Designing a minibinder for a Magnetospirillum antitoxin-domain protein

This site poses a mixed chemical problem. One loop offers greasy phenylalanine rings beside glycines, whose backbone needs hydrogen-bond partners, while a separate patch carries negatively charged aspartates. The target is an antitoxin Xre/MbcA/ParS-like toxin-binding domain-containing protein from Magnetospirillum, and an 89-residue minibinder meets it with two helices. All structures and binding effects here come from computation, not experiment.

Target sequence: MFKTQEDMTRGIAAAFAILDRWRLSQAEINGVLGFPFGTQIAEWRRGELSSMPSDVVRRFGYVVAIYRVIQKLPTGIDWLRQPIPDLDNQSPLVRMASGDVEDLRIVRDRFERILKRQQA

Starting binder: GDEELERIGRLLNRLIRAVVGIMHAINDLIMRLAELVRRQPDPGSPDARLYRYLIRKAETAYLGYKAIHQTLRAMLRAVQRARRRIRAA

Folding the sequences together gives this model.
């Protein structure tokens, strides 16, 4: 997905646009990104990506993947804030904002399973 | 059993919310100090040096709370796993 510096810059900007479209608070965005310094997030929003850890790049990858699945689901964005029993009765967003990158993967996998069942 | 684990989970969630709140406040402090540094006409001035020092200390505090947050999350995950095993039995 991020094969060149220009592709990476555009991809990161798009990922921030996704987070903003989801109307995440700054605290929620911080959690999704693994609680970096706010000054780092400000740099990354400006396209200054030289200090971005590979962990954060992975997290943005999950954000984009989740977005793509949600766009194909009825009432898409509403899924993010609805508690789900399989997520310990937490909403996907509460899990996504936990700071644990594994929670992003779990949420992506859960939404992909939901979509696969609808397409079967 | 499960009722005790539920109460422990609720306490852990309260602690996590408090720590995240502290981290958010520290981030706000860092951002305000960074703005003060940017507005300094002389980057070597005593004021600019003070603000950069405070940023370094705030960043150290932030990383400390982040480690506490990670520990609390690990505890919560362990509680959640234990509860799932009880429910599956």
């Amino acid at each position: 997905m991020f094969k060149t510096q220009e592709d990476m810059t555009r991809g990161i900007a798009a990922a921030f646009a996704i987070l903003d479209r989801w109307r995440l608070s700054q605290a929620e965005i911080n959690g999704v990104l693994g609680f970096p310094f706010g000054t780092q997030i400000a740099e990354w929003r400006r396209g200054e990506l030289s200090s971005m850890p590979s962990d954060v790049v992975r997290r943005f990858g999950y954000v984009v993947a989740i977005y793509r699945v949600i766009q194909k689901l009825p009432t898409g964005i509403d899924w993010l804030r609805q508690p789900i029993p399989d997520l310990d009765n937490q909403s996907p967003l509460v899990r996504m904002a936990s700071g644990d990158v594994e929670d992003l993967r779990i949420v992506r996998d859960r939404f992909e399973r939901i979509l696969k069942r609808q397409q079967a | 059993g499960d009722e005790e684990l539920e109460r422990i989970g609720r306490l852990l969630n309260r602690l996590i919310r408090a720590v995240v709140g502290i981290m958010h406040a520290i981030n706000d402090l860092i951002m305000r100090l960074a703005e003060l540094v940017r507005r300094q006409p002389d980057p070597g001035s005593p004021d600019a040096r003070l603000y950069r020092y405070l940023i370094r200390k705030a960043e150290t505090a932030y990383l400390g709370y982040k480690a506490i947050h990670q520990t609390l999350r690990a505890m919560l995950r362990a509680v959640q796993r234990a509860r799932r095993r009880i429910r599956a039995a």

Each design alters the baseline, the best binder so far, which is initially the starting sequence. Residues belong to the binder unless marked as the target's. Changed positions up to 34 lie in helix 1, and those from 49 onward in helix 2.

1. Q: V20 rests against target F35, and L63 against target F37. What's the predicted binding verdict on V20A+L63F? A: Unfavorable: much weaker binding, with no reliable bound arrangement. Alanine may leave a gap beside one ring, or phenylalanine may crowd the other.

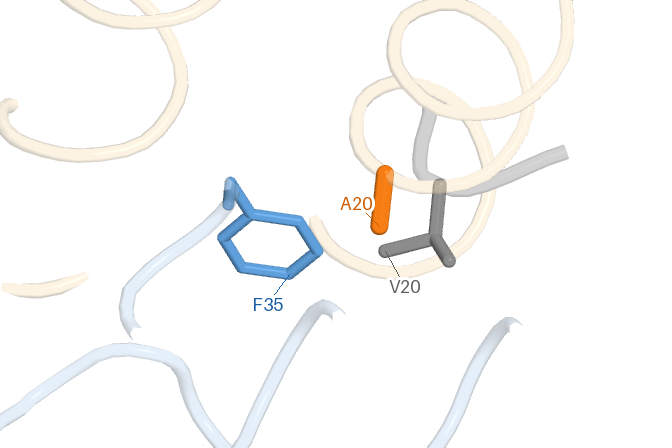
V20A beside target F35, with the old side chain gray, the new one orange and target residues blue. Each close-up shows one of several predicted models, with close polar atoms joined by dashes; the text counts only contacts that most of the models share.

2. Q: N27 hydrogen-bonds to the backbone of target G38, and M31 lies against target G38 and T39. Is N27T+M31W likely to hurt the interaction? A: Yes, it likely hurts it badly, and the model cannot place the binder with confidence. Threonine may be too short for the backbone bond, and tryptophan too bulky for this spot.

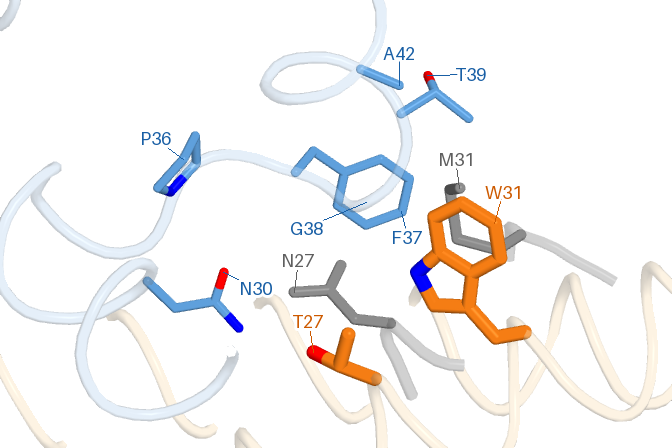
N27T+M31W around target G38 and T39.

3. Q: I30 grazes target F37 and T39, E59 leans on target F37, and Q80 on target D88. Does I30E+E59F+Q80N weaken predicted binding? A: Yes, it does. E30 meets target F37 and G38, and F59 stays on that ring, but N80 has no lasting contact. M31 and L63 also lose their packing, so the additions may come at their neighbors' expense.

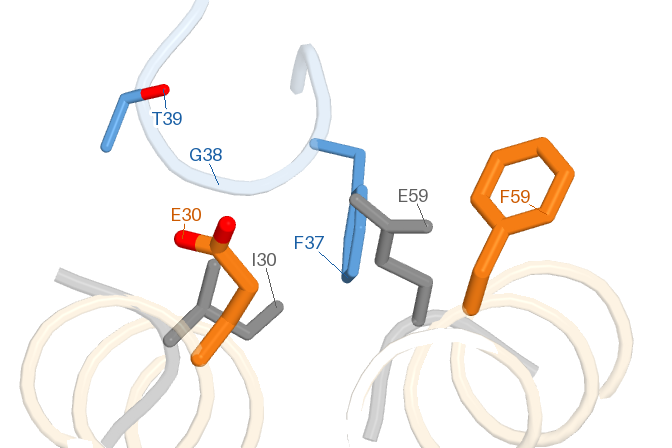
I30E+E59F near target F37, G38 and T39.

4. Q: E59 and L63 both touch target F37, while R73 touches target S98. What's the computed verdict on E59N+L63I+R73H? A: Unfavorable: far weaker binding, and no trustworthy complex. Shorter side chains at 59 and 73, or altered branching at 63, could spoil the fit.

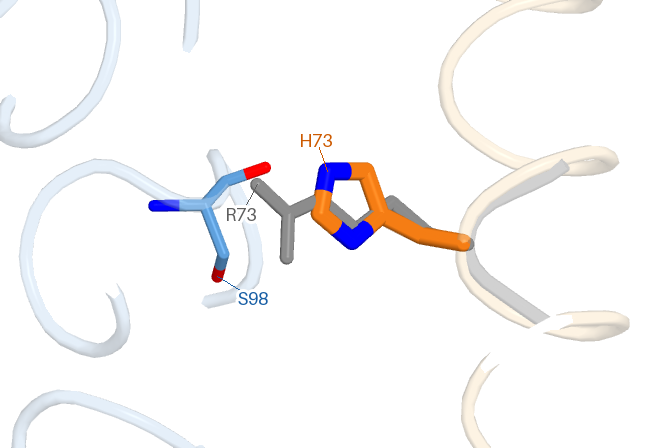
R73H beside target S98.

5. Q: V20 contacts target F35, E59 contacts target F37, and R77 forms a salt bridge with target D100. Is V20S+E59D+R77N likely to hurt? A: Yes, severely, and the binder's placement becomes uncertain. All three side chains shrink, plausibly sacrificing both nonpolar contact and charge pairing.

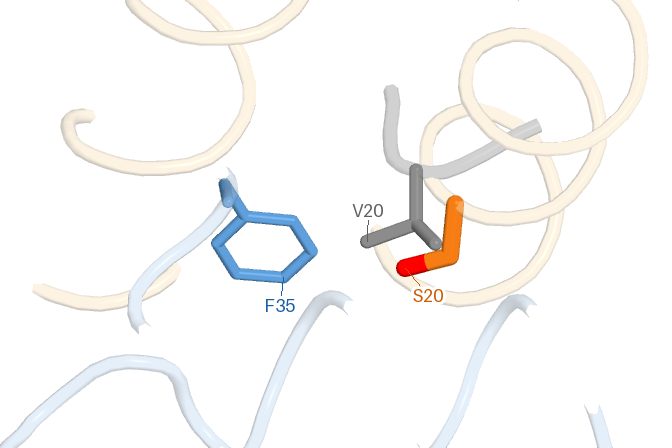
V20S next to target F35.

6. Q: Y62 hydrogen-bonds to the backbone of target F35 and P36 and nestles against both, along with target F37. K66 bonds to the backbone of target G34 and lies along target F35. Does Y62N+K66S weaken modelled binding? A: Yes, greatly, leaving no dependable docking. Both replacements are polar, but probably too short to bond to the loop while covering its rings.

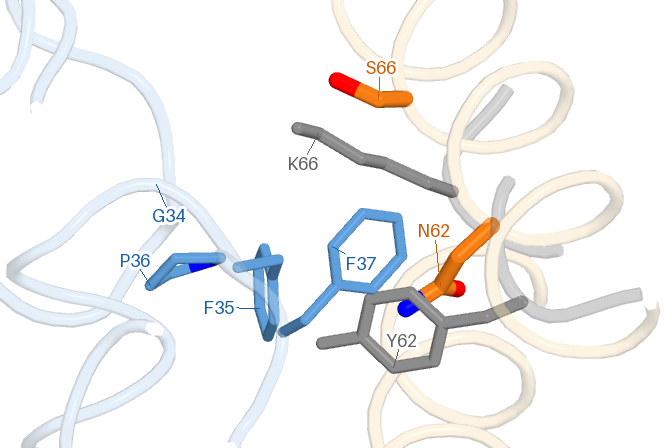
Y62N+K66S along target G34, F35, P36 and F37.

7. Q: E59 touches target F37, and Y62 both covers and hydrogen-bonds to that loop. What's the predicted verdict on E59L+Y62I? A: Unfavorable: much weaker binding, with the bound position unresolved. Isoleucine has no hydroxyl or ring, and greasiness alone seems a poor substitute, although L59 may contribute to the loss.

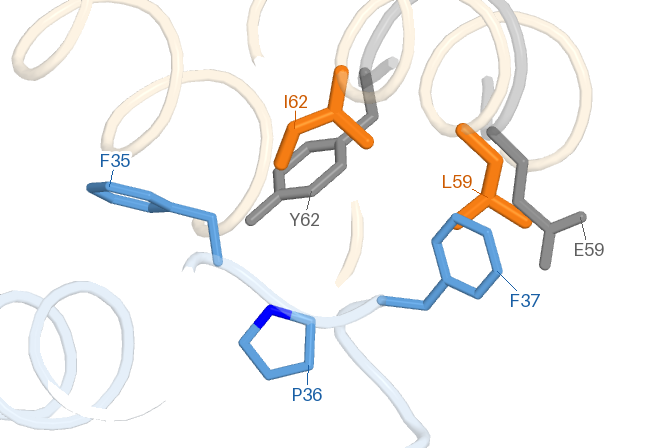
E59L+Y62I facing target F35, P36 and F37.

8. Q: M23 sits against target F35, and M31 against target G38 and T39. Is M23F+M31F likely to harm the interaction? A: Yes, it likely harms it greatly. Both phenylalanines keep those partners, but K66 loses its bond to the backbone of target G34. Rigid rings may fit this loop less well than flexible methionines.

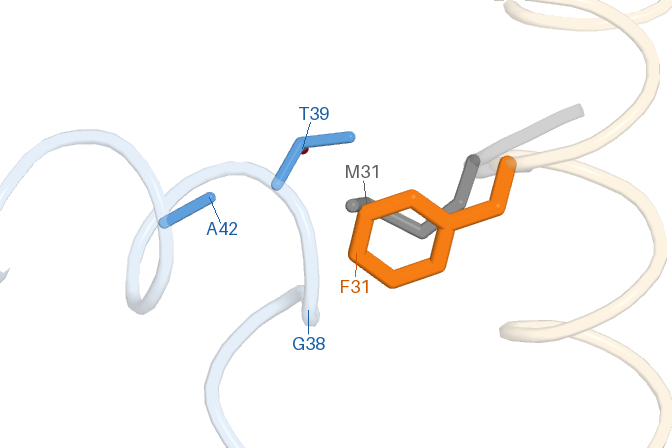
M31F near target G38, T39 and A42.

9. Q: I30 brushes target F37 and T39, while Y62 bonds to the backbone of target F35 and P36. Does I30S+Y62W weaken predicted binding? A: Yes, by a wide margin. W62 still covers the loop and bonds to target F35, but not to target P36. S30 reaches target F37 and H24 reaches target F35, while M31 leaves target T39 and L63 leaves target F37. The larger ring may disturb the surrounding fit.

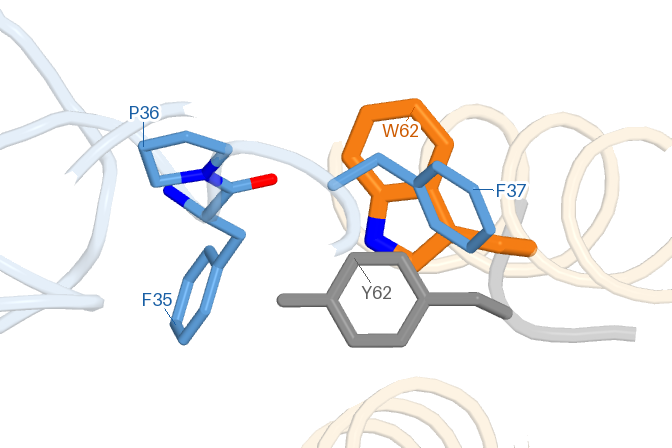
Y62W against target F35, P36 and F37.

10. Q: N27 and K66 bond to the backbone of target G38 and G34, respectively, and L63 touches target F37. What's the computed verdict on N27Y+L63F+K66H? A: Unfavorable: far weaker binding, and no convincing complex. Three new rings could crowd the loop and displace its hydrogen-bond partners.

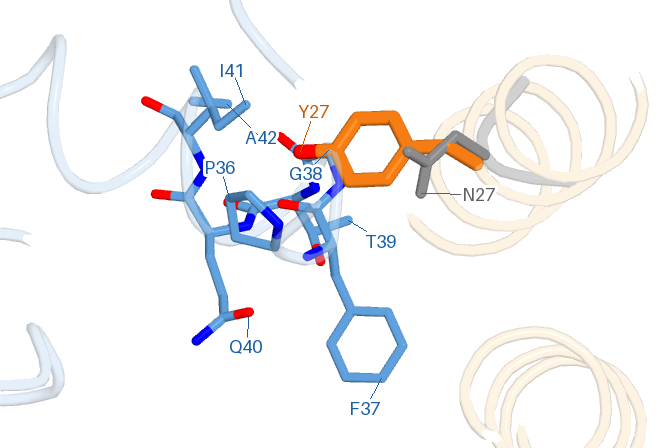
N27Y, laid onto the baseline's pose, near target F37, G38 and T39.

11. Q: I30 skims target F37 and T39, L63 touches target F37, and R84 pairs with target D88. Is I30N+L63K+R84A likely to hurt? A: Yes, it likely does. K63 still contacts the ring, the binder's N30 only grazes target T39, and Y62 gains a hydrogen bond to the target's N30. A84 has no stable partner, so the lost salt bridge is one plausible cost.

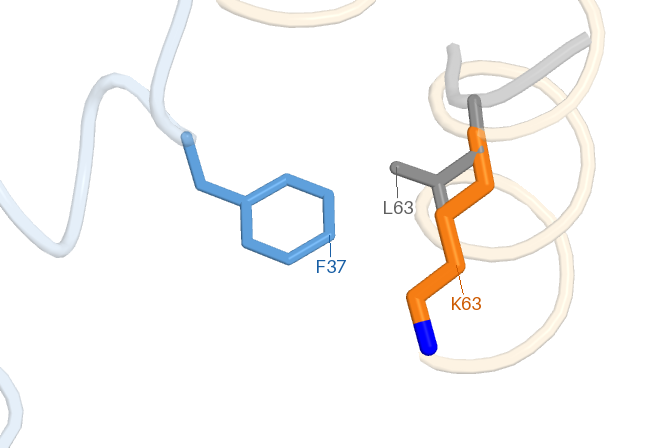
L63K beside target F37.

12. Q: H24 lightly touches target Q26, as I30 does target F37 and T39. Does H24F+I30V weaken modelled binding? A: Yes, it does. F24 spreads over target Q26, A27 and N30, while V30 keeps only a faint touch on target T39. The contacts give no clear explanation, but covering more surface need not help.

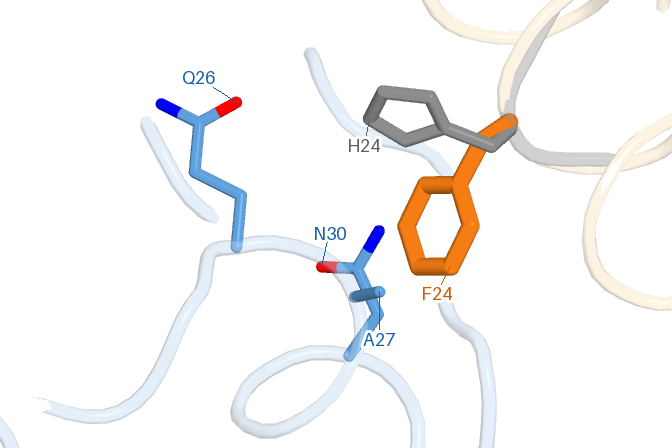
H24F against target Q26, A27 and N30.

13. Q: N27 bonds to the backbone of target G38, and R77 pairs with target D100. What's the predicted verdict on N27D+R77K? A: Favorable: stronger binding, making this the new baseline. D27 keeps the backbone bond, and K77 pairs with both target D100 and D103. I30 settles onto target F37, while M31 leaves target T39. Aspartate may accept a backbone hydrogen bond more strongly, and lysine may suit the acidic pair, but neither effect is isolated.

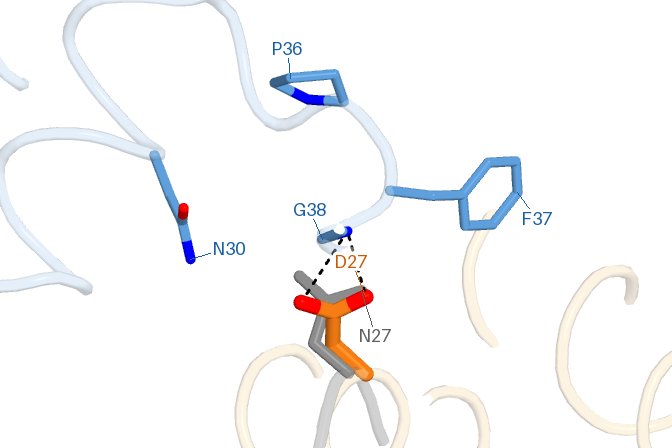
N27D near target N30, P36, F37 and G38.

14. Q: Y62 bonds to the backbone of target F35 and P36, and R73 rests on target S98. Is Y62M+R73M likely to hurt? A: Yes, substantially. M62 touches only target F37, and M73 merely skims target S98, D100 and D103. K66 shifts its backbone bond from target G34 to F35, and R84 loses target D88. H24 gains target F35 and H69 bonds to the backbone of target S98, apparently too little to offset losing the hydroxyl and the positive charge.

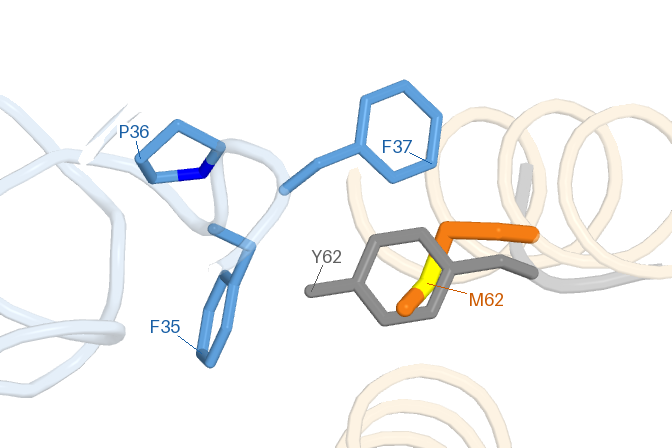
Y62M facing target F35, P36 and F37.

15. Q: M23 touches target F35, L63 touches target F37, and R84 pairs with target D88. Does M23L+L63M+R84H weaken predicted binding? A: Yes, it does. L23 and M63 keep their rings, and D27 gains a bond to target N30, but H84 makes no lasting contact. K66 switches its backbone bond from target G34 to F35, R73 leaves target S98, and K77 loses target D103. Weaker charge pairing may be responsible.

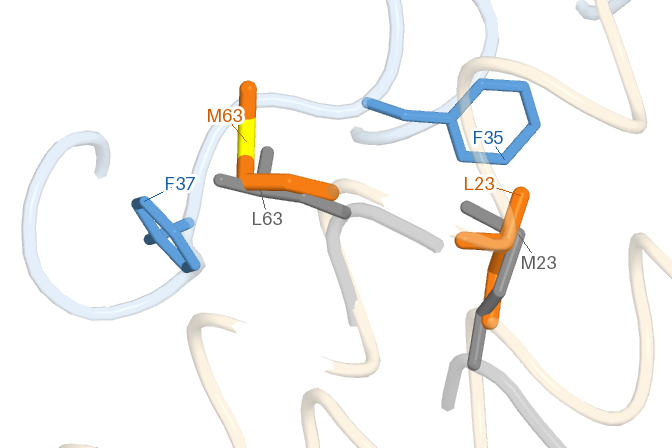
M23L+L63M beside target F35 and F37.

16. Q: E59 touches target F37, Y62 bonds to the loop backbone, and R84 pairs with target D88. What's the computed verdict on E59W+Y62Q+R84Y? A: Unfavorable: much weaker binding, with no credible placement. Losing the ring at 62 or the charge at 84 could explain this, as could bulk at 59.

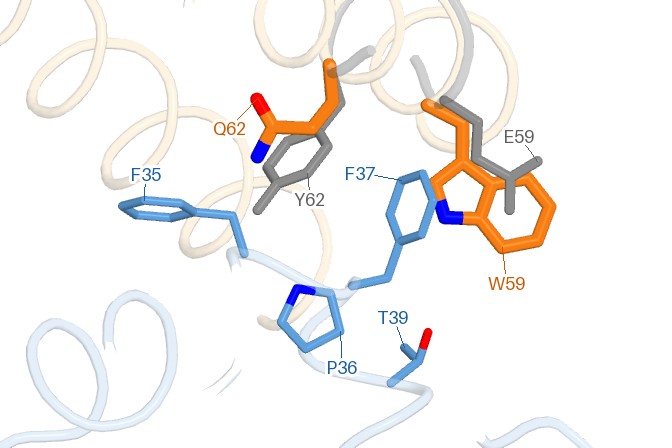
E59W+Y62Q near target F35, P36, F37 and T39.

17. Q: G9 and L50 have no persistent target contact, while E59 leans on target F37. Is G9E+L50R+E59K likely to hurt? A: No, it is predicted to help, and this becomes the baseline. K59 stays on the ring, and E9 and R50 remain unengaged, so contacts don't explain the gain. Replacing glycine may steady helix 1, or the new charges may suit the target.

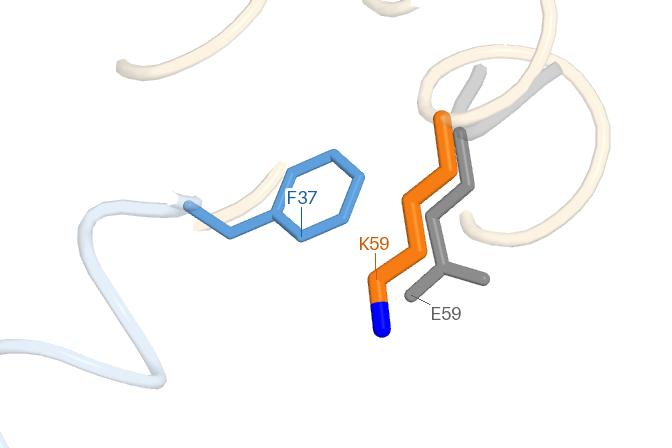
E59K next to target F37.

18. Q: V20 contacts target F35, A34 grazes target T39, and K77 pairs with target D100 and D103. Does V20I+A34L+K77E weaken modelled binding? A: Yes, it does. I20 and L34 keep much the same contacts, but E77 puts a negative charge near both aspartates. Repulsion is the likeliest cause.

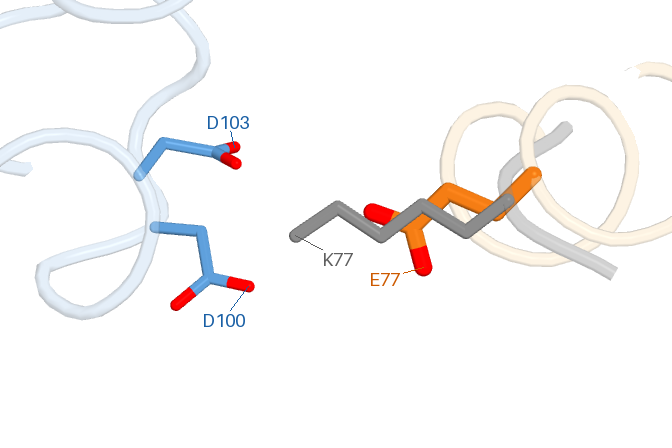
K77E facing target D100 and D103.

19. Q: R49 has no lasting target contact, and K77 pairs with target D100 and D103. What's the predicted verdict on R49Q+K77R? A: Indifferent: no real change, so the baseline stands. Q49 remains unengaged, and R77 pairs only with target D100. R73 leaves target S98 to pair with both aspartates, while Q80 loses target D88. Either positive residue seems to serve at 77, so lysine alone may not explain design 13.

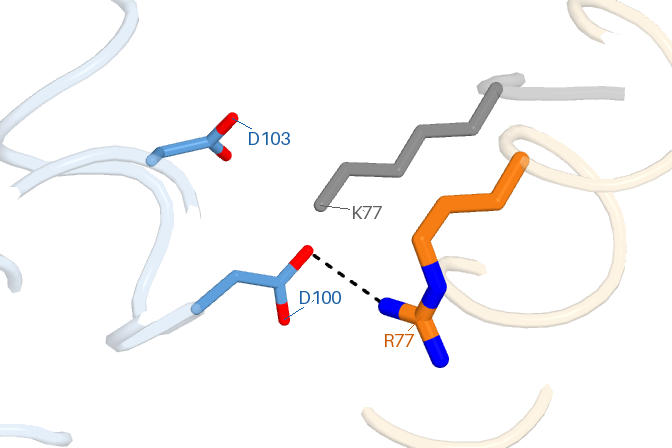
K77R beside target D100 and D103.

The best overall is design 17, which carries G9E+N27D+L50R+E59K+R77K. It has a confidently modelled interface and is predicted to bind far better than the starting binder.

Its sequence: GDEELERIERLLNRLIRAVVGIMHAIDDLIMRLAELVRRQPDPGSPDARRYRYLIRKAKTAYLGYKAIHQTLRAMLKAVQRARRRIRAA

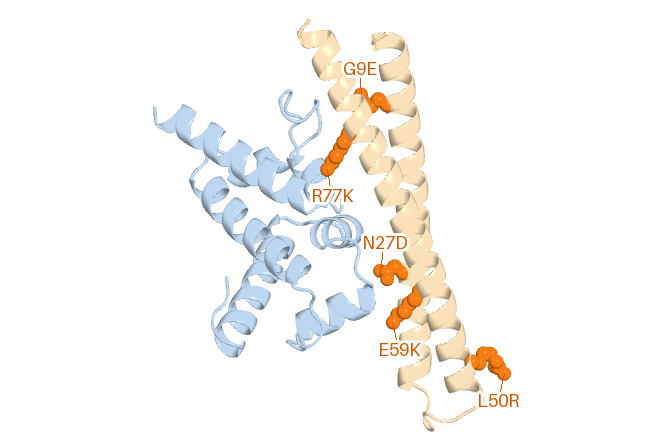
The final complex, with the target pale blue, the binder pale orange and side chains that differ from the start as orange spheres.

The predictions favor a close fit around the target's G34 to G38 loop. V20, M23 and H69 surround target F35, while I30, K59 and L63 meet target F37, and M31 covers target G38. Moderate-sized nonpolar side chains appear to suit 20, 23, 30, 31 and 63. The loop's backbone takes hydrogen bonds from a short acceptor at 27, a long lysine at 66 and tyrosine at 62, whose ring also touches both phenylalanines. Every design replacing that tyrosine is predicted to bind far worse.

At the acidic patch, the predictions favor long positive side chains: lysine or arginine at 77 for target D100 and D103, and arginine at 84 for target D88, supported by R73 at target S98 and Q80 at target D88. They disfavor new aromatic bulk around the loop, shortened side chains at its rings, a negative charge at 77 and loss of the charge at 84. Because every design combines changes, these preferences at individual positions remain inferences.